# Side-chain changes in a minibinder against a phage tail assembly protein

The target was a phage tail assembly protein from Falsiroseomonas, possibly a single domain of it, and the binder was an 85-residue minibinder.

Target sequence: MTITTLKLSAPITAHGDPMTALNLRHATGRDIRECGLPYRLDSEGGIIIDSRAAHRMIAQLAAVPPSSIDQLSGPDWNNAAQAVLTMVAGQQVAAVEAALAEALGSAAGD

Starting design: SNPNSAWSRLSKKDKKKLKKLKKLIRKAQKSEQKKFNKYAKEAEKILKEILPEAYEAAQKFGGFRMPAFLLRSVLQKLLNELDAQ

Structure prediction before any mutation:
Amino acid sequence: MTITTLKLSAPITAHGDPMTALNLRHATGRDIRECGLPYRLDSEGGIIIDSRAAHRMIAQLAAVPPSSIDQLSGPDWNNAAQAVLTMVAGQQVAAVEAALAEALGSAAGD
Amino acid sequence: SNPNSAWSRLSKKDKKKLKKLKKLIRKAQKSEQKKFNKYAKEAEKILKEILPEAYEAAQKFGGFRMPAFLLRSVLQKLLNELDAQ
């Protein structure tokens, strides 16, 4: 089981205790169903962050109430959102990367 | 792997733009997010101009329309492919 640890620039309070780091477990399909997808696709297939879903997923993966995530500084929230988005948007990014590699004549093992 | 078909069609002018494209990507990767977005947009325009088949292939999957931290990964992959030629 892999955990992403994010050091915080300012402590937050969760369950009555101060925290100086978030420990984010990997997201599952259940997390997506419960929190929503932390990004959406625009009409051209581009990736747009869904901040509300990302906020819920950060809280759920870190096992803290959403009110604790409200306490994050802007930069700390941004780093946490990037971590959860990276977990779930990787296939979309990889598809663009693979398309570029194929078009430029480079393909792994082929 | 056969990288040469699209590359063999580049004119001398287009090969100069390829060098600029690589330079823009490197500059973007060294820049803070606001400047990154500017350089990335310029790089995208050059890619579309000189390597339109690669540009269109990427557009099939949404292209370069994503948050900067994800786009950095795509631009690095592109740069690596361009440098391999």
């Amino acid at each position: 089981m892999t955990i992403t640890t994010l050091k915080l620039s300012a402590p937050i309070t969760a369950h009555g205790d101060p925290m100086t780091a978030l420990n984010l477990r990997h997201a599952t399909g259940r997390d997506i169903r419960e929190c929503g997808l932390p990004y959406r696709l625009d009409s051209e297939g581009g990736i747009i962050i869904d901040s509300r879903a990302a906020h819920r997923m950060i809280a759920q993966l870190a096992a803290v109430p959403p009110s604790s995530i409200d306490q994050l500084s802007g930069p700390d929230w941004n780093n946490a959102a990037q971590a959860v988005l990276t977990m779930v948007a990787g296939q979309q990014v990889a598809a663009v990367e693979a398309a570029l590699a194929e078009a430029l004549g480079s393909a792994a093992g082929d | 792997s056969n990288p040469n078909s699209a590359w063999s069609r580049l004119s001398k002018k287009d090969k100069k733009k390829l060098k600029k494209l690589k330079k823009l990507i490197r500059k973007a990767q060294k820049s803070e997010q606001k400047k990154f977005n500017k350089y990335a947009k310029e790089a995208e325009k050059i890619l579309k101009e000189i390597l339109p088949e690669a540009y269109e292939a990427a557009q099939k999957f949404g292209g370069f329309r994503m948050p900067a931290f994800l786009l950095r990964s795509v631009l690095q992959k592109l740069l690596n492919e361009l440098d391999a030629q």

All structures and effects on binding described here came from calculation, and none was measured.

The starting design lay against the helical stretch near the target's C-terminus. The binder's helix 3 (A54, A57, A58, F61) covered the target from A95 to L104, while its helix 4 (F69, L70, S73, V74, K77, E81) ran along the target from Q82 to S106. The loop between these helices reached a target strand, where binder M66 and P67 leaned on I47. Binder R65 paired its backbone with that of I47 and formed salt bridges with target D42 and E44.

## Trial 1: positions 2, 3 and 69

Three changes were made to the starting design: N to S at position 2, P to S at position 3 and F to E at position 69. Binder N2 and P3 had no lasting contact with the target, while F69, in helix 4, rested against target Q82 and L85.

The variant was predicted to bind better and became the current lead. Both serines grazed target A108. Binder E69 left L85 but stayed against Q82, adding a hydrogen bond through the backbone. Binder Q33 gained hydrogen bonds to target N79 and Q82, and P67 reached target I49. A polar side chain may have suited the amide-rich surroundings of position 69, though the gain could not be assigned to any one change.

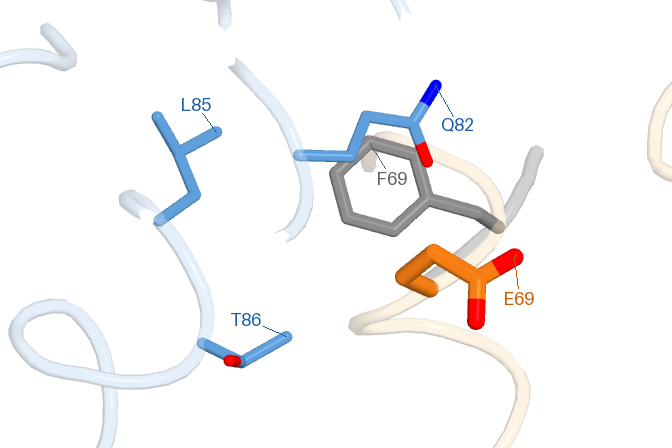
F to E at position 69 beside target Q82, L85 and T86, with the old side chain gray, the new one orange and target residues blue. In every panel, a dashed line is a polar contact in that particular model; a bond that most other predictions lack is treated as absent in the text.

## Trial 2: position 57

The change was A to M at position 57, where the alanine of helix 3 sat against target A99.

The modelled interaction got weaker, and the lead was kept. Methionine touched target A103 as well as A99, but binder Q33 lost its bonds to target N79 and Q82. The longer side chain may have disturbed a close fit between the helices.

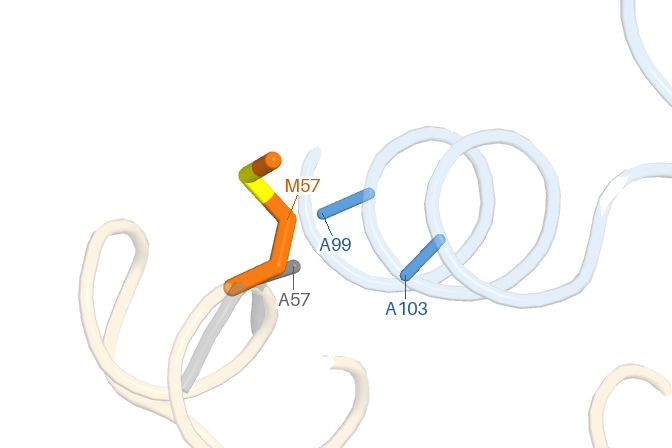
A to M at position 57, with target A99 and A103.

## Trial 3: positions 63, 67 and 70

This trial combined G to V at position 63, P to N at position 67 and L to V at position 70. Binder G63 only brushed target V96. P67 nestled among target I47, I49, Q82 and L85, and L70 among I47, L85, T86, A89 and V93.

The calculation strongly disfavored the variant. It could not be placed reliably on the target, so its contacts were unknown. Altering two well-embedded side chains and a flexible glycine together left several possible causes.

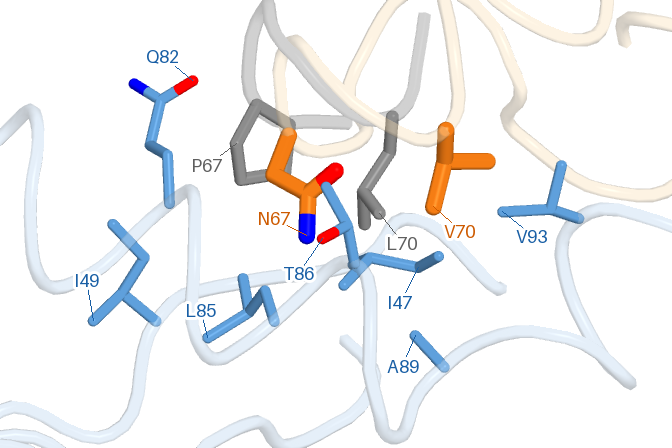
P to N at position 67 and L to V at position 70, laid onto the earlier design's pose near target I47, I49, L85 and V93.

## Trial 4: position 1

The binder's N-terminus was changed, S to V at position 1. The serine had made only glancing contact with target D110.

Predicted binding was much weaker. Valine found no stable partner. Elsewhere, binder Q33 lost its two hydrogen bonds and A57 left target A99, while binder G62 and M66 met target Q92. The contacts at position 1 did not explain so large an effect.

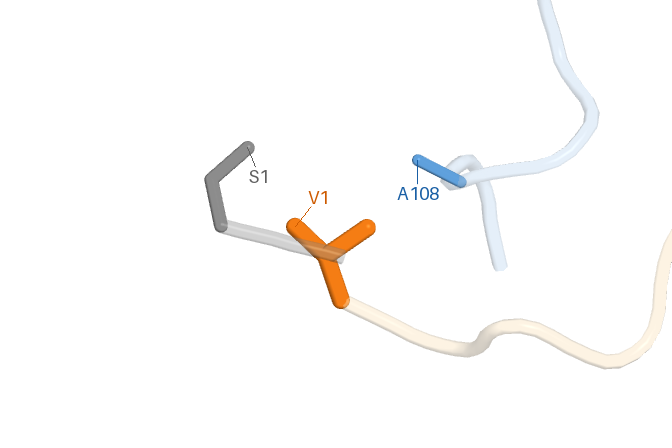
S to V at position 1 near target A108, with the old binder laid onto the new pose.

## Trial 5: positions 68, 70 and 85

The changes were A to S at position 68, L to H at position 70 and Q to V at position 85. Binder A68 made a backbone hydrogen bond to target Q82, L70 occupied the patch spanning target I47, L85 and V93, and binder Q85 grazed target L104.

Together they were predicted to weaken binding greatly. The binder shifted, and neither S68 nor V85 held a contact. H70 hydrogen-bonded to the backbone of target T86 and still touched A89 and V93, but lost I47 and L85. A polar ring probably suited this greasy patch poorly, although the other changes could have contributed.

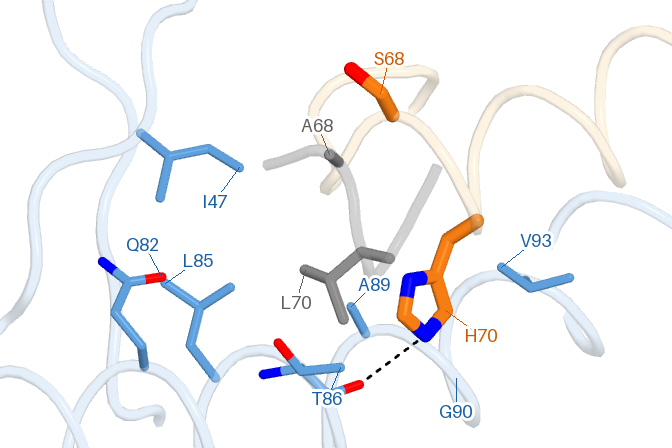
L to H at position 70 and A to S at position 68, with target I47, Q82, L85, T86 and V93.

## Trial 6: position 70

Here the only change was L to I at position 70. The leucine touched target I47, L85, T86, A89 and V93.

The variant was predicted to bind far worse. Isoleucine retained only V93, binder P67 lost target I49, and the Q33 hydrogen bonds disappeared. Since the two isomers are similarly hydrophobic, shape was the likely cause. Isoleucine branches next to the backbone, whereas leucine carries its fork farther out, where it could apparently span the patch.

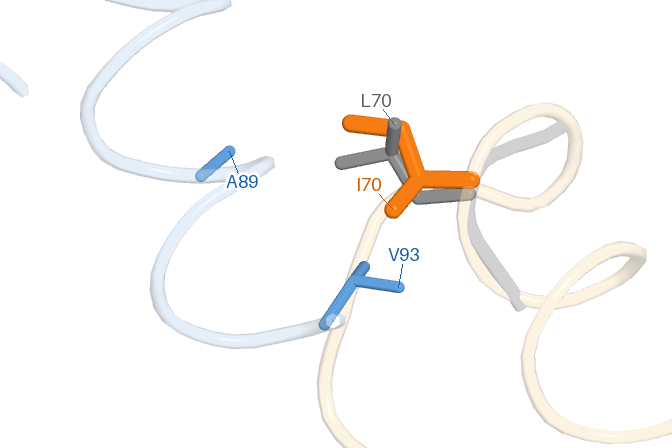
L to I at position 70 near target A89 and V93, with the old binder laid onto the new pose.

## Trial 7: positions 8, 70 and 74

This variant carried S to R at position 8, L to V at position 70 and V to I at position 74. Binder S8 had no regular partner, L70 bridged target I47 and the helix around L85, and V74 lay against target V96.

The modelled interaction became much weaker. R8 stayed unengaged and I74 kept V96, but V70 reached only target T86 and V93. Binder F64 also left target L100. The shortened reach at position 70 resembled that of isoleucine and was a plausible, though not isolated, cause.

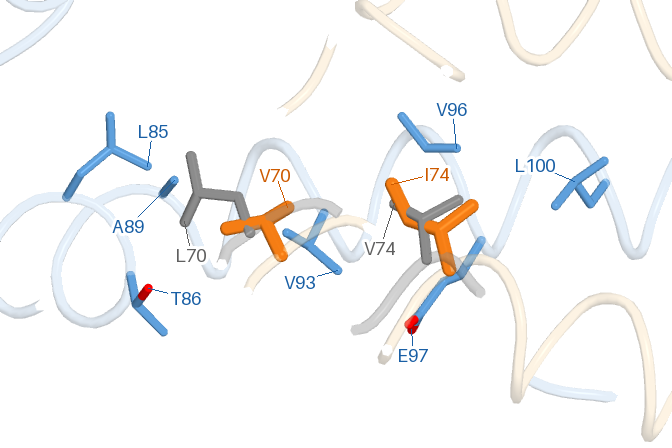
L to V at position 70 and V to I at position 74, with target L85, T86, V93 and V96.

## Trial 8: position 69

The change was E to Q at position 69. The glutamate lay against target Q82 and bonded to it through the backbone.

Predicted binding was essentially unchanged, so the lead stayed. Glutamine kept both interactions, suggesting that the negative charge contributed little. Binder Q33 lost its bond to target N79, and L70 its contact with target A89, at no evident cost.

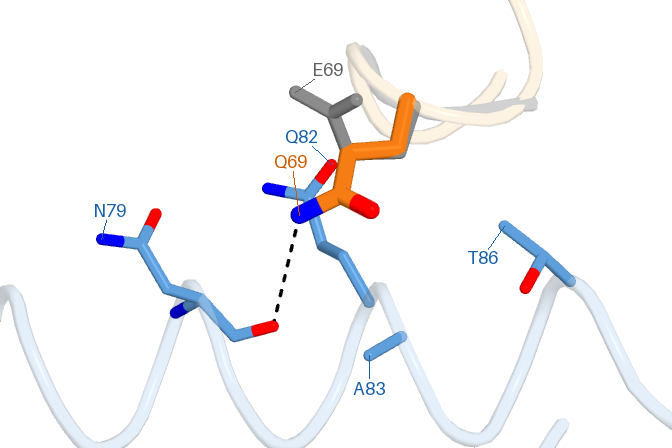
E to Q at position 69, with target N79, Q82, A83 and T86.

## Trial 9: positions 57, 62 and 67

The changes were A to V at position 57, G to T at position 62 and P to Y at position 67. Binder A57 faced target A99, G62 skimmed target E44, G45 and G46, and P67 sat among target I47, I49, Q82 and L85.

This combination was heavily disfavored by the calculation, and no trustworthy binding arrangement emerged. Each change added bulk close to the target, so crowding was possible, but their effects could not be separated.

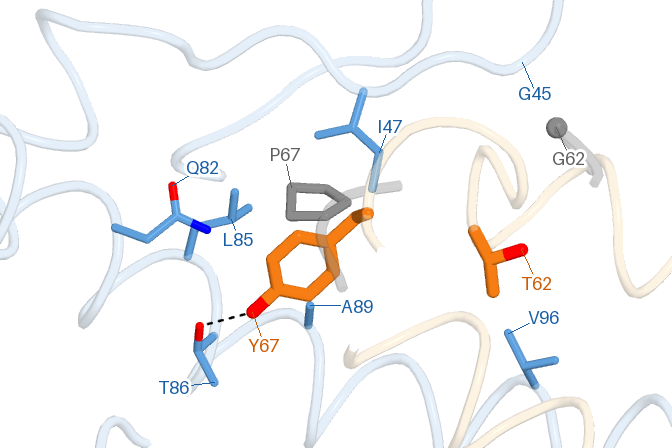
P to Y at position 67 and G to T at position 62, with target G45, I47, Q82 and L85.

## Trial 10: positions 7, 53 and 68

This trial made W to D at position 7, E to Y at position 53 and A to T at position 68. Binder W7 lay against target L104 and hydrogen-bonded to its backbone, E53 brushed target A103, and A68 had its backbone bond to target Q82.

Predicted binding fell sharply. D7 lost hold of the target, Y53 still only brushed A103, and T68 traded the Q82 bond for faint contact with target E44 and G45. Binder P67 also left Q82. Either uncovering L104 or placing a branched residue at the start of helix 4 might have been costly.

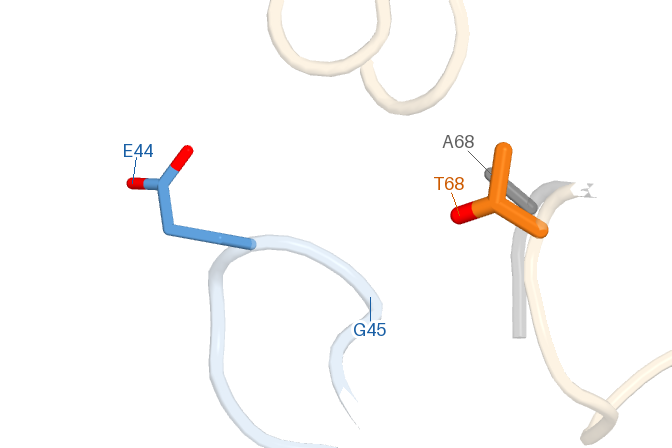
A to T at position 68 near target E44 and G45, with the old binder laid onto the new pose.

## Trial 11: position 66

The connecting loop received one change, M to R at position 66. The methionine leaned on target I47.

The change was predicted to weaken binding severely, and the model gave no dependable placement for the binder. With no contacts to inspect, one possible reason was that a charged group fitted poorly where a flexible, nonpolar chain had met an isoleucine.

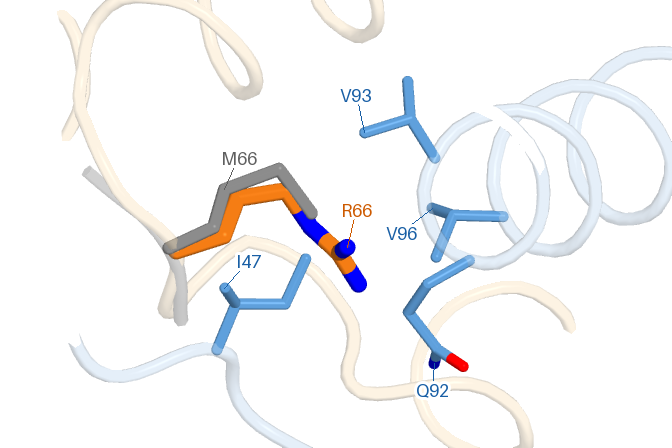
M to R at position 66, laid onto the earlier design's pose near target I47, Q92, V93 and V96.

## Trial 12: position 66

The same methionine, resting on target I47, was changed again: M to L at position 66.

Predicted binding was far weaker. Leucine still touched I47, but binder R65 lost its backbone pairing with that residue, F64 left target L100, and Q33 lost target Q82. Hydrophobicity alone seemed insufficient. Methionine's unbranched chain may have let the loop settle against the target strand.

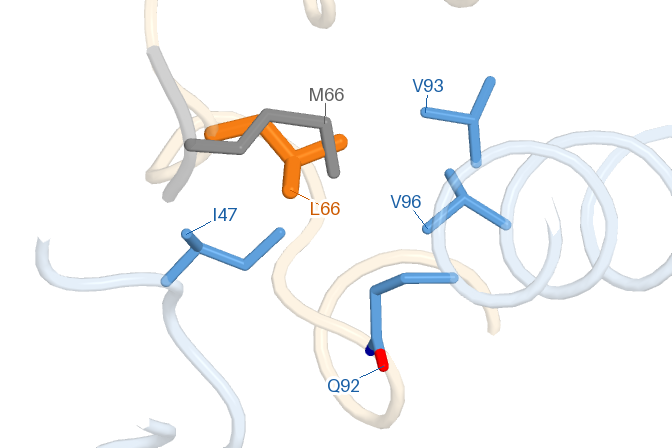
M to L at position 66, with target I47, Q92, V93 and V96.

## Trial 13: position 69

The change was E to R at position 69, where the glutamate's side-chain contact and backbone bond both involved target Q82.

The calculation favored this variant, which became the current lead. Arginine kept both interactions, extended across target A83 and T86, and hydrogen-bonded to target N79, which binder Q33 released. Binder R65 gained a bond to the backbone of target E44. Because glutamate and glutamine had performed alike, the benefit probably came from arginine's longer reach and hydrogen-bonding tip, rather than from removing a negative charge.

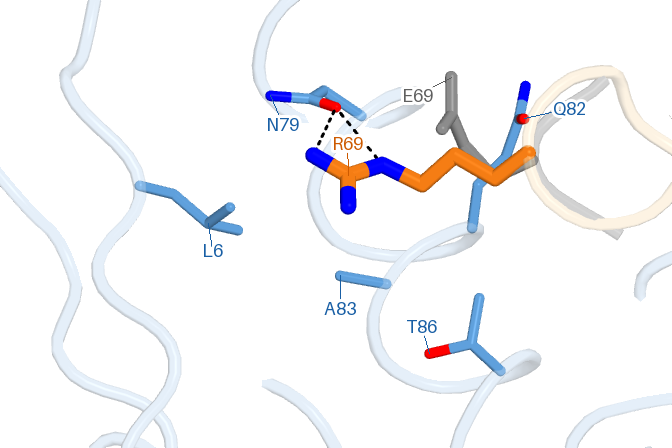
E to R at position 69, with target N79, Q82, A83 and T86.

## Trial 14: positions 4, 47 and 70

The changes were N to Y at position 4, L to F at position 47 and L to T at position 70. Binder N4 had no persistent contact, and binder L47, in helix 2, grazed target L100. L70 touched target I47, L85, T86 and V93.

The variant was predicted to bind much worse than the arginine-bearing lead. Y4 stayed unengaged and F47 settled against L100, while T70 touched only target A89 and V93. The binder shifted, its loop bonding to target Q92 as A57, F61 and F64 lost hydrophobic contacts. Like isoleucine and valine, threonine branches early and may have fallen short, though it was not tested alone.

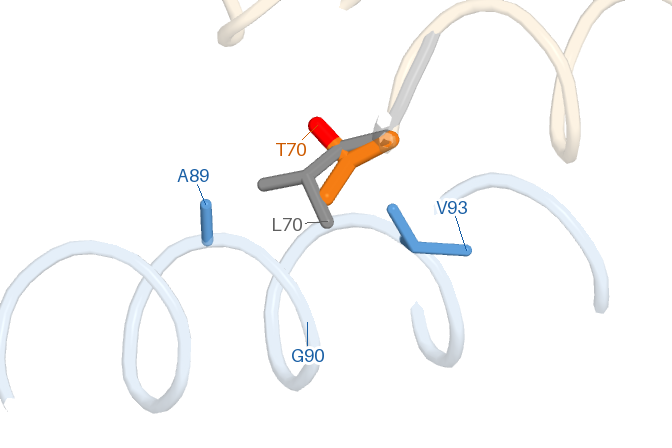
L to T at position 70 near target A89, G90 and V93, with the old binder laid onto the new pose.

## Trial 15: position 67

The change was P to S at position 67. Just ahead of helix 4, the proline touched target I47, I49, Q82 and L85.

The modelled interaction weakened greatly. Serine kept none of these contacts, binder R65 and M66 both lost their hold on target I47, and F61 left target V96. Proline probably supplied both a compact nonpolar surface and a rigid backbone that positioned its neighbors.

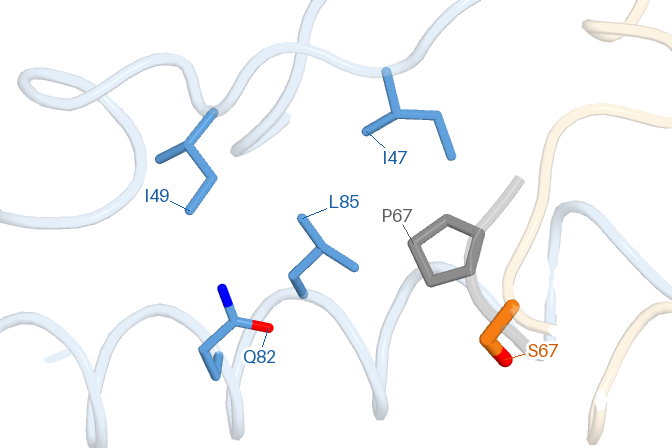
P to S at position 67, with target I47, I49, Q82 and L85.

## Trial 16: position 68

The change was A to H at position 68, where the alanine's backbone hydrogen-bonded to target Q82.

Predicted binding was weaker, and the lead was retained. Histidine lay against Q82, but the hydrogen bond was gone, as was the contact between binder P67 and Q82. The serine and threonine variants had also lost this bond, suggesting that alanine best allowed the start of helix 4 to approach the target.

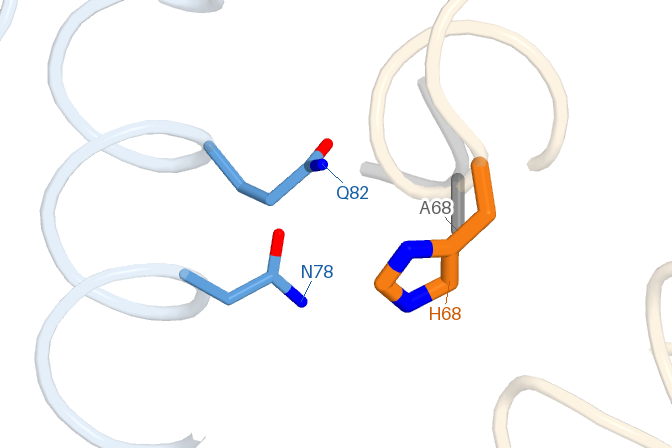
A to H at position 68, with target N78 and Q82.

## The final design

The best design came from trial 13 and was predicted to bind far better than the start, with a confidently modelled interface. It carried N to S at position 2, P to S at position 3 and, by way of glutamate, F to R at position 69.

Final sequence: SSSNSAWSRLSKKDKKKLKKLKKLIRKAQKSEQKKFNKYAKEAEKILKEILPEAYEAAQKFGGFRMPARLLRSVLQKLLNELDAQ

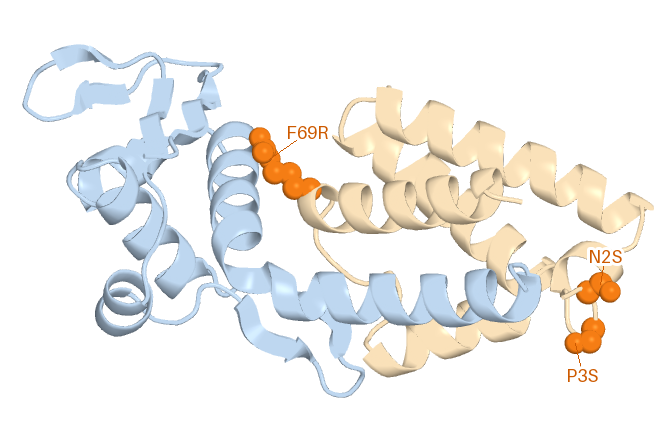
The whole final complex, with the target pale blue, the binder pale orange and side chains that differ from the start as orange spheres.

## What this target wants from a binder

The predictions favored a precise fit of binder positions 65 to 70 against the target's I47 strand and the helix around Q82 and L85. R65 paired with the strand's backbone and formed a salt bridge with target E44. Position 66 did best with flexible methionine, 67 with rigid proline, 68 with small alanine, and 70 with leucine reaching from target I47 to V93. Position 69 accepted polar side chains, and long arginine, which reached target N79, was preferred.

Binder W7, A54, A57, A58, F61, F64 and V74 covered the nonpolar target surface from A95 to L104. Of these, only A57 was varied alone, and alanine was favored over methionine.

The calculations argued against early-branching or polar residues at position 70, leucine or arginine at 66, replacing P67, and added bulk at 57 or 68. An extra contact was no guarantee of stronger predicted binding, particularly when it came at the expense of existing hydrogen bonds or hydrophobic contacts.